An exposed β-sheet poses a mixed chemical problem: a binder has to cover its greasy side chains while finding partners for the polar and charged groups beside them. This site, on an RNase H type-1 domain-containing protein from Facklamia, is built largely of such strands, and the binder is a nanobody. All structures and binding effects here are computed rather than measured, and may be mistaken.

Target sequence: MLTIYMDAAFDPKTGEAGLAYVIIDGQSRQYNKYYCSKLMDNHQAEFVCLRQVLRDLLLVKSSLNQVLAIKTDSKIVADSFDKGYVKSNNYQAYLSEILQLADQFDLIFVTWLPEKKNRQADGLAKQALHRQGLVEVLS

Starting nanobody: EVQLVESGGGLVQPGRSLTLSCAASGSIPSLNIDGWYRQAPGKQRELVAAILDDRIFYADSVKGRFTISRDNAKNSIYLQMNSLRPEDTALYYCARFDLDGEGTAYWGQGTQVTVSS

Here is the predicted structure of the unmutated complex.
């Protein structure tokens, strides 16, 4: 099982976002930080973060046959993934791509958790928004 | 803390059936995935079946032959294995993936299933 905590930090003044996730595999912990811009809201940033989690895990052959437990403090992301649908046109294209990526994996479960239980991913997302440390820029 | 104990393995002829049982003890998570895995000699451990609430997954190699079920009152997980084939020969593990916190995977010691003509 891989447990993945993900979060995004969005600046509504600039349209910039920091994205981060932590992968836990037993005692092993790994994380990645990303920066992107020109987003419309915090919900888009959370969808982009989930998309990036799946894009990166597709490059890890051993992840395809594992149980992926992805945790987010975004209810819209968790609910949309579970239902396979989102009403807002602003998010439909992101969700469609996420579902296509997810079809490559044996089992993915996206669960909601309170923000106070997502502190490491939240801190990393804020670091990513400010380009602190190793942060990959998404185009 | 969770402990998992499998039972029901054995030697059977091809085409016969076995039921594996997994007794879980200790605290009951608020949300968990229960699953059966198997490992044949020289192969990687593979997922056979998993259950989360009303969602069930089966590996393609066992679809239509195996049935996973869960009895929450007995804190037990079952794998009904029908139409057994020699390629089903493996050590079968019960697993519980506790989704609370950072996630914890609990594994049983395994029960041997041998399908031999």
């Amino acid at each position: 099982m891989l447990t993945i905590y993900m979060d995004a930090a969005f600046d509504p003044k600039t349209g910039e976002a920091g994205l981060a996730y932590v992968i836990i595999d037993g005692q092993s912990r790994q994380y990645n930080k990303y920066y992107c811009s020109k987003l419309m809201d915090n919900h888009q940033a959370e969808f982009v973060c989930l998309r990036q989690v799946l894009r990166d895990l597709l490059l890890v052959k051993s992840s395809l046959n594992q149980v992926l437990a992805i945790k987010t403090d975004s209810k819209i992301v968790a609910d949309s993934f579970d239902k396979g649908y989102v009403k807002s046109n602003n998010y439909q294209a992101y969700l469609s791509e996420i579902l296509q990526l997810a079809d490559q994996f044996d089992l993915i479960f996206v669960t909601w958790l309170p923000e106070k239980k997502n502190r490491q991913a939240d801190g990393l997302a804020k670091q990513a928004l400010h380009r602190q440390g190793l942060v990959e820029v998404l185009s | 803390e969770v402990q998992l104990v499998e039972s029901g393995g054995g030697l059977v002829q091809p085409g016969r059936s076995l039921t594996l049982s997994c007794a879980a003890s200790g605290s009951i998570p608020s949300l968990n995935i229960d699953g059966w895995y198997r490992q044949a000699p020289g192969k990687q451990r593979e997922l056979v079946a998993a259950i989360l609430d009303d969602r069930i997954f089966y590996a393609d190699s066992v679809k239509g032959r195996f049935t996973i079920s869960r009895d929450n009152a007995k804190n037990s997980i079952y794998l009904q294995m029908n139409s057994l084939r020699p390629e089903d020969t493996a050590l079968y593990y019960c697993a519980r993936f506790d989704l609370d916190g950072e996630g914890t995977a609990y594994w049983g010691q395994g029960t041997q299933v041998t399908v031999s003509s």

Numbering is sequential along each chain, with no antibody scheme. In the starting design, the first running best, CDR2 residues L52, R55 and F57 meet target F109, D82 and D106, respectively. In CDR3, F97 rests on target M1, while L99, G101 and E102 make backbone hydrogen bonds with a patch formed by target T3, Y5 and K71.

Is it correct to say that R55K+E102D outperforms the running best? No, predicted binding is on par, and neither substitution is kept. K55 trades the salt bridge with target D82 for packing against D82 and F109 and a hydrogen bond to the V110 backbone. The shorter D102 gives up target T3, Y5, I24 and R29 to lie against G26. Binder A50 gains contact with target L107 and F109, so gains and losses may cancel.

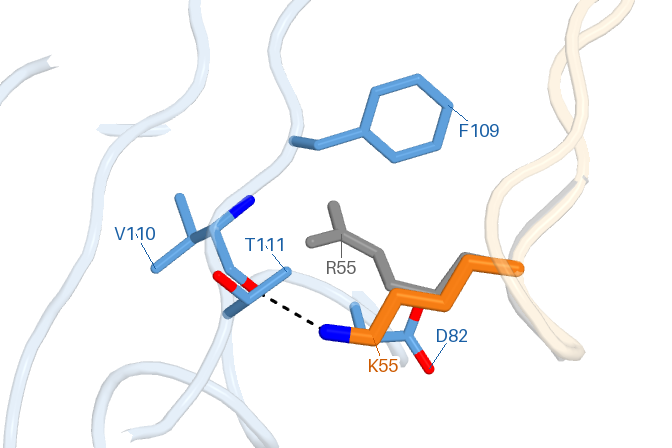
R55K near target D82, F109, V110 and T111, with the old binder laid onto the new pose (old side chain gray, new orange, target residues blue). Here and below, any dashes link polar atoms that lie close in one sampled model; a bond that most other predictions lack is treated as absent in the text.

Does E102Y+A105V make this a better binder? No, it is predicted to be a worse one. E102 lies against target Y5 and I24 and pairs with R29, whereas A105 only grazes target M1. The variant has no reliable pose. Losing the negative charge beside R29 is a plausible cost, though this pair alone cannot assign the blame.

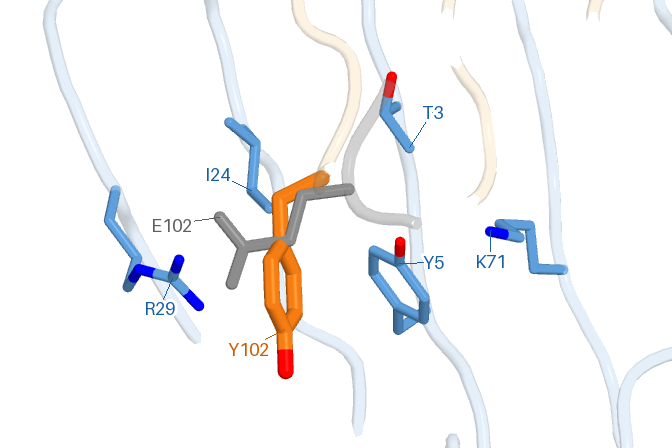
E102Y beside target T3, Y5, I24, R29 and K71.

What's the binding verdict on L99R+T104F? Unfavorable: predicted binding is far weaker. L99 makes a backbone hydrogen bond with target K71, and T104 brushes target M1. The model cannot place the variant with confidence. Arginine near a lysine could be repelled, and phenylalanine could crowd the loop, but their effects are not separated.

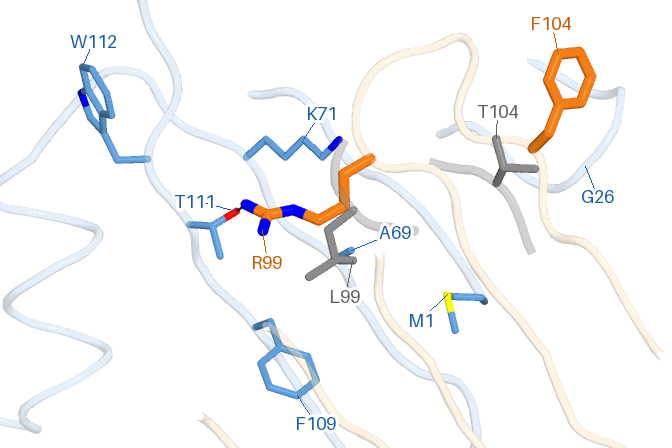
L99R+T104F with target residues including M1, A69, K71 and F109.

In the computational model, does A105V tighten or loosen the complex? Neither; it is about unchanged, and alanine stays. A105 scarcely reaches target M1, and valine makes no lasting contact. This tolerance suggests that E102Y accounts for the loss in the earlier pair.

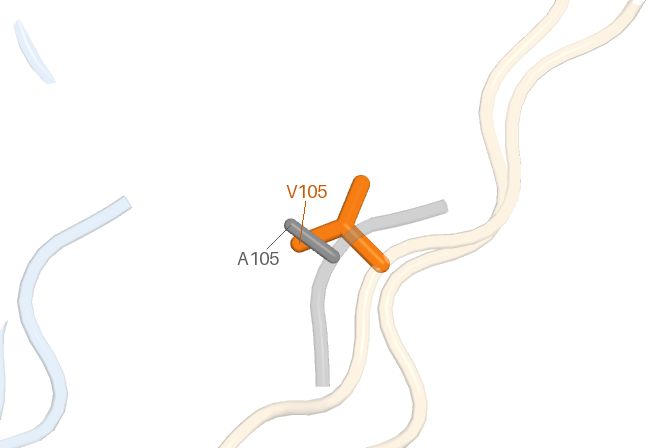
A105V, with no target residue near enough to draw.

Judge the L99W variant: does binding drop? Yes, it is predicted to drop. Tryptophan could in principle keep leucine's backbone hydrogen bond with target K71, yet no dependable pose emerges. Its large ring may not fit where the loop approaches the sheet.

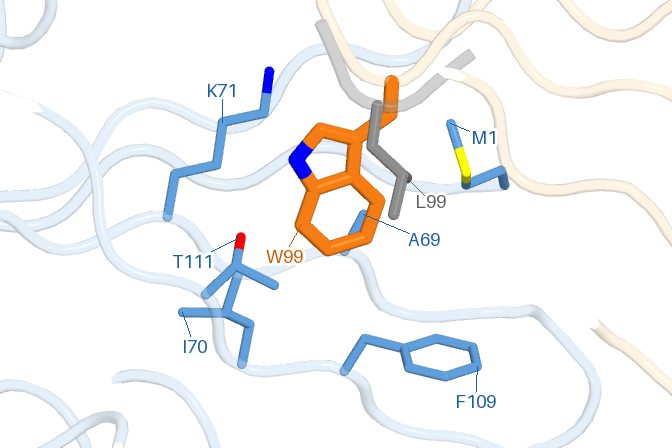
L99W among target M1, A69, I70, K71, F109 and T111.

Would R55V+F97W bind better or worse than the running best? Worse, by prediction. Valine cannot reproduce the salt bridge from R55 to target D82, and tryptophan enlarges the ring that sits on target M1. With the new arrangement uncertain, either substitution could be responsible.

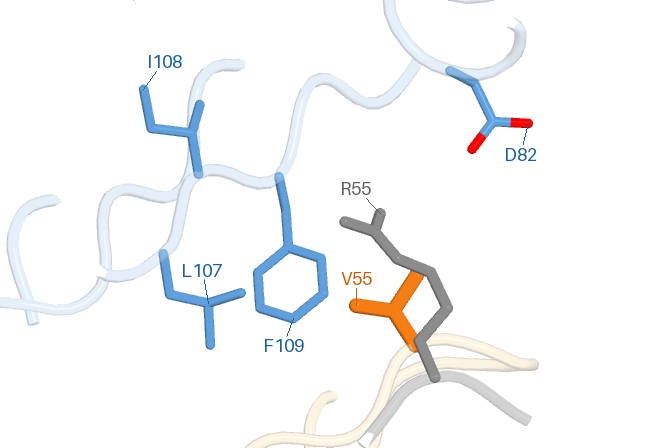
R55V near target D82, L107, I108 and F109.

Is it correct to say that L99Y+G103V outperforms the running best? No, it is predicted to underperform by a wide margin. L99 bonds to target K71 and G103 skims target M1 and T3, but their replacements cannot be reliably located. Tyrosine may be too bulky, as inferred for tryptophan, and valine may restrict a backbone shape that glycine allows.

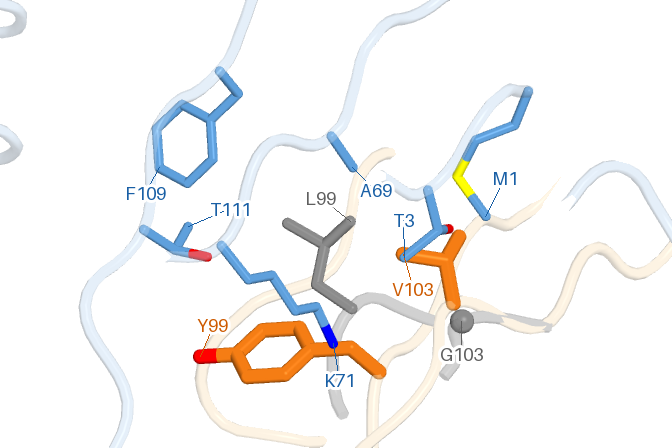
L99Y+G103V laid onto the earlier design's pose, with target residues including M1, T3, K71 and F109.

Does D34M make this a better binder? Yes, a far better one in the model, and it becomes the running best. Neither aspartate nor methionine at this CDR1 position touches the target steadily, so direct contacts do not explain the gain. Binder A50 does come to rest on target L107. Perhaps replacing a charge with a flexible hydrophobic side chain settles the nanobody's own binding face.

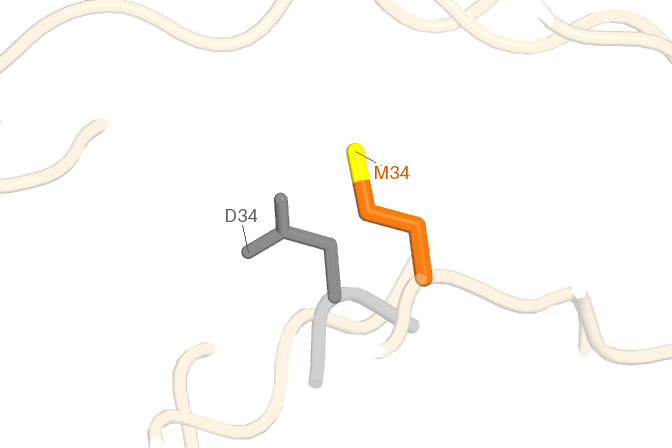
D34M, with no target residue within drawing range.

What's the binding verdict on I33L+R55K? Favorable: predicted binding is stronger, and both substitutions join D34M in the running best. In CDR1, I33 contacts target F109, while L33 reaches both F109 and V67. K55 preserves the salt bridge with target D82. Leucine branches farther from the backbone and may cover the hydrophobic patch better, although its contribution is not isolated.

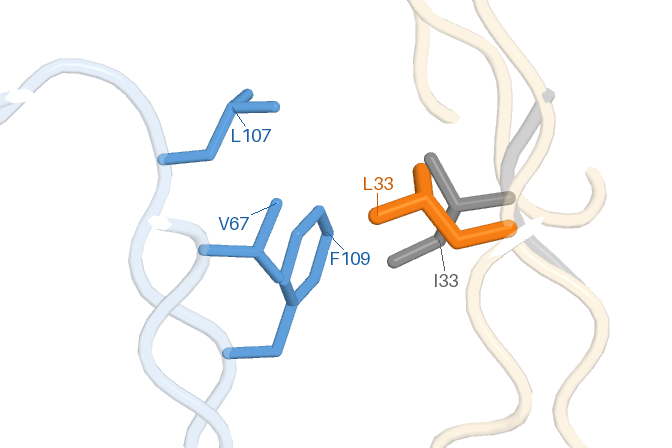
I33L beside target V67, L107 and F109.

In the computational model, does D100E+E102D tighten or loosen the complex? It tightens it, and both substitutions are carried forward. Binder position 100 only brushes target K71, before and after. D102 retains the backbone hydrogen bond with target T3, the packing against I24 and the salt bridge with R29, and adds a hydrogen bond to Y5. That bond may explain the gain, but D100E could contribute. E102D loses these partners in the first variant, so its fit appears to depend on the surrounding sequence.

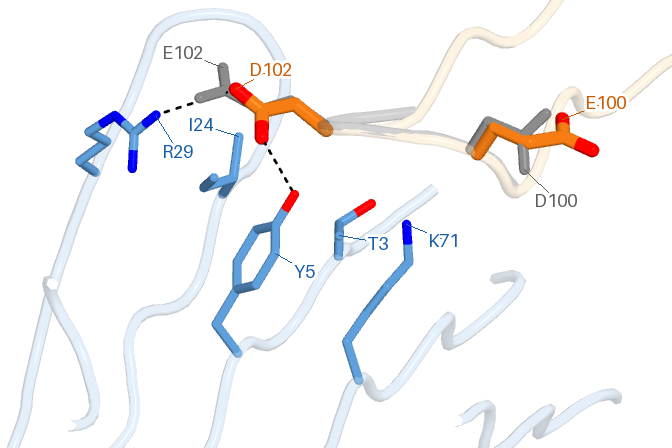
D100E+E102D with target T3, Y5, I24, R29 and K71.

Judge the L33Y+G103D variant: does binding drop? Yes, predicted binding drops steeply. L33 covers target V67 and F109, and G103 passes lightly over target M1 and T3. No trustworthy pose shows what replaces these contacts. Tyrosine might overfill leucine's space, while aspartate adds bulk and charge where there was no side chain.

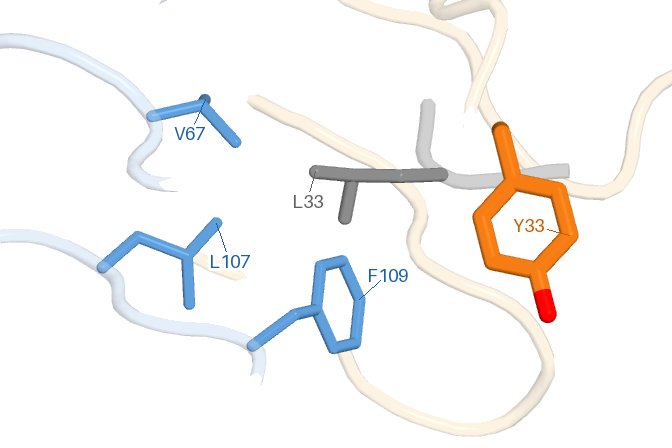
L33Y near target V67, L107 and F109.

Would L52F+G103D bind better or worse than the running best? Far worse, according to the model. F52 lies against target F109 as leucine does. D103 gains a hydrogen bond to the backbone of target G26 but sits close to the acidic D25. Repulsion between these carboxylates would fit both G103D variants, though neither tests that substitution alone.

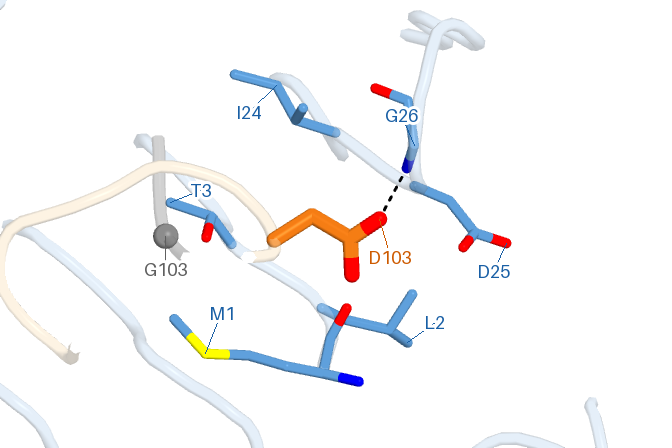
G103D among target M1, L2, T3, I24, D25 and G26.

Is it correct to say that F97M outperforms the running best? No, its predicted binding falls far short. F97 spans target M1 and V67, whereas methionine keeps only M1. Binder F57 also exchanges target F109 for D106. A broad, rigid ring at position 97 seems to provide coverage, and perhaps to position the rest of the interface, in a way that a flexible chain cannot.

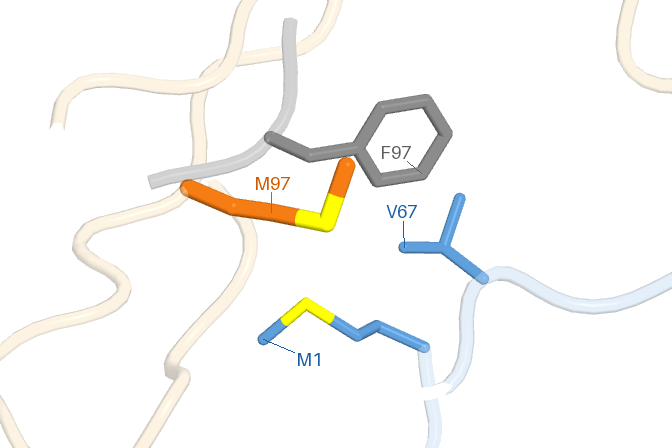
F97M beside target M1 and V67.

Does L33V+L99G make this a better binder? No, it is predicted to be far worse. V33 still meets target V67 and F109 and adds M1. G99, however, loses the bond with target K71 and the packing against F109, and merely grazes M1 and T3. The pose shifts, breaking the backbone hydrogen bonds from G101 to target Y5 and K71 and from D102 to target T3. L99 may therefore brace the whole loop, though L33V could share in the shift.

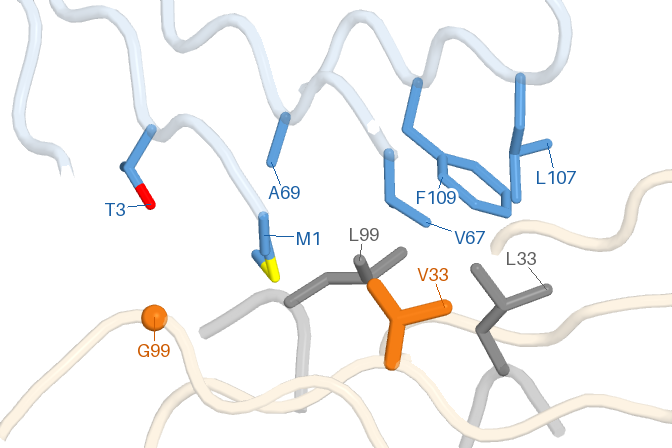
L33V+L99G with target M1, T3, V67, A69, L107 and F109.

What's the binding verdict on G101H+D102W? Unfavorable: much weaker binding is expected. The original pair engages target T3, Y5, I24, R29 and K71, while the variant's placement is unresolved. Two rings probably crowd this close-fitting stretch, and tryptophan has no charge to offer R29.

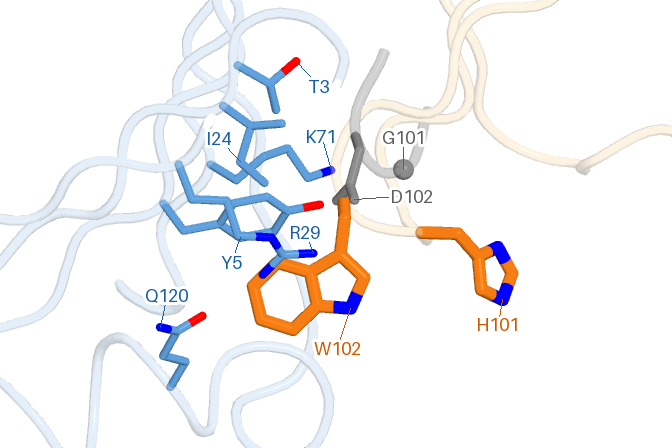
G101H+D102W near target T3, Y5, I24, R29, K71 and Q120.

In the computational model, does G101E+D102T tighten or loosen the complex? It loosens it greatly. E101 keeps the backbone hydrogen bond with target Y5 and gains a salt bridge with K117, but loses K71. T102 holds only the backbone bond with target T3, giving up Y5, I24 and R29. The new ion pair apparently cannot repay the loss of this network.

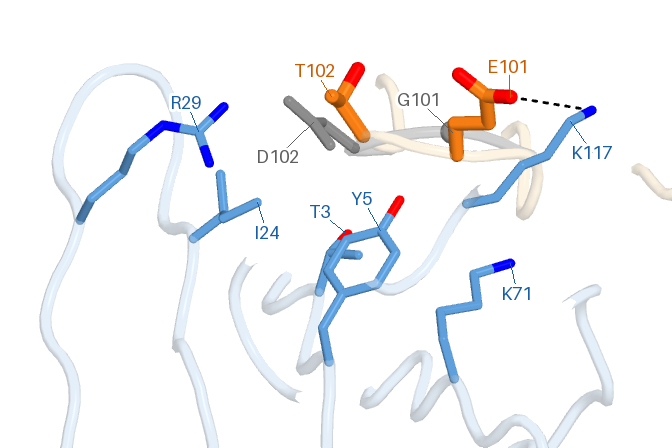
G101E+D102T near target T3, Y5, I24, R29, K71 and K117.

The best design overall carries I33L+D34M+R55K+D100E+E102D. It is predicted to bind far better than the start, with a confidently modelled interface.

Final sequence: EVQLVESGGGLVQPGRSLTLSCAASGSIPSLNLMGWYRQAPGKQRELVAAILDDKIFYADSVKGRFTISRDNAKNSIYLQMNSLRPEDTALYYCARFDLEGDGTAYWGQGTQVTVSS

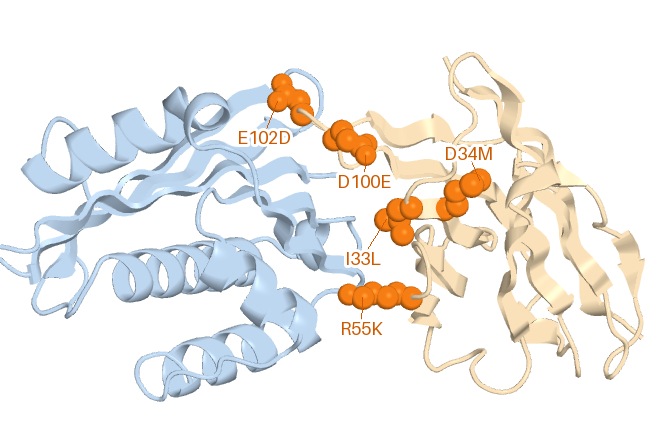
The whole final complex, with the target pale blue, the binder pale orange and side chains that differ from the start as orange spheres.

The predictions favor a binder that covers the target's hydrophobic patch with closely fitted side chains. Binder L33 and F97 share target V67, with F97 also covering M1. Binder L33, L52, F57 and L99 gather around target F109, while binder L47, A50 and F57 meet target L107. Single substitutions support phenylalanine over methionine at 97, leucine over tryptophan at 99, and methionine over aspartate at 34, even though that position makes no steady contact.

On the polar side, the predictions favor a positive residue at binder position 55 facing target D82, glycine at 101 for backbone bonds with target Y5 and K71, and an acid at 102 facing target R29, best as aspartate alongside E100. Binder position 105 tolerates alanine or valine. What to avoid is inferred mostly from paired substitutions: rings at 33, 101 or 102, a bulky, charged or missing side chain at 99, and replacement of G103, especially by an acid near target D25.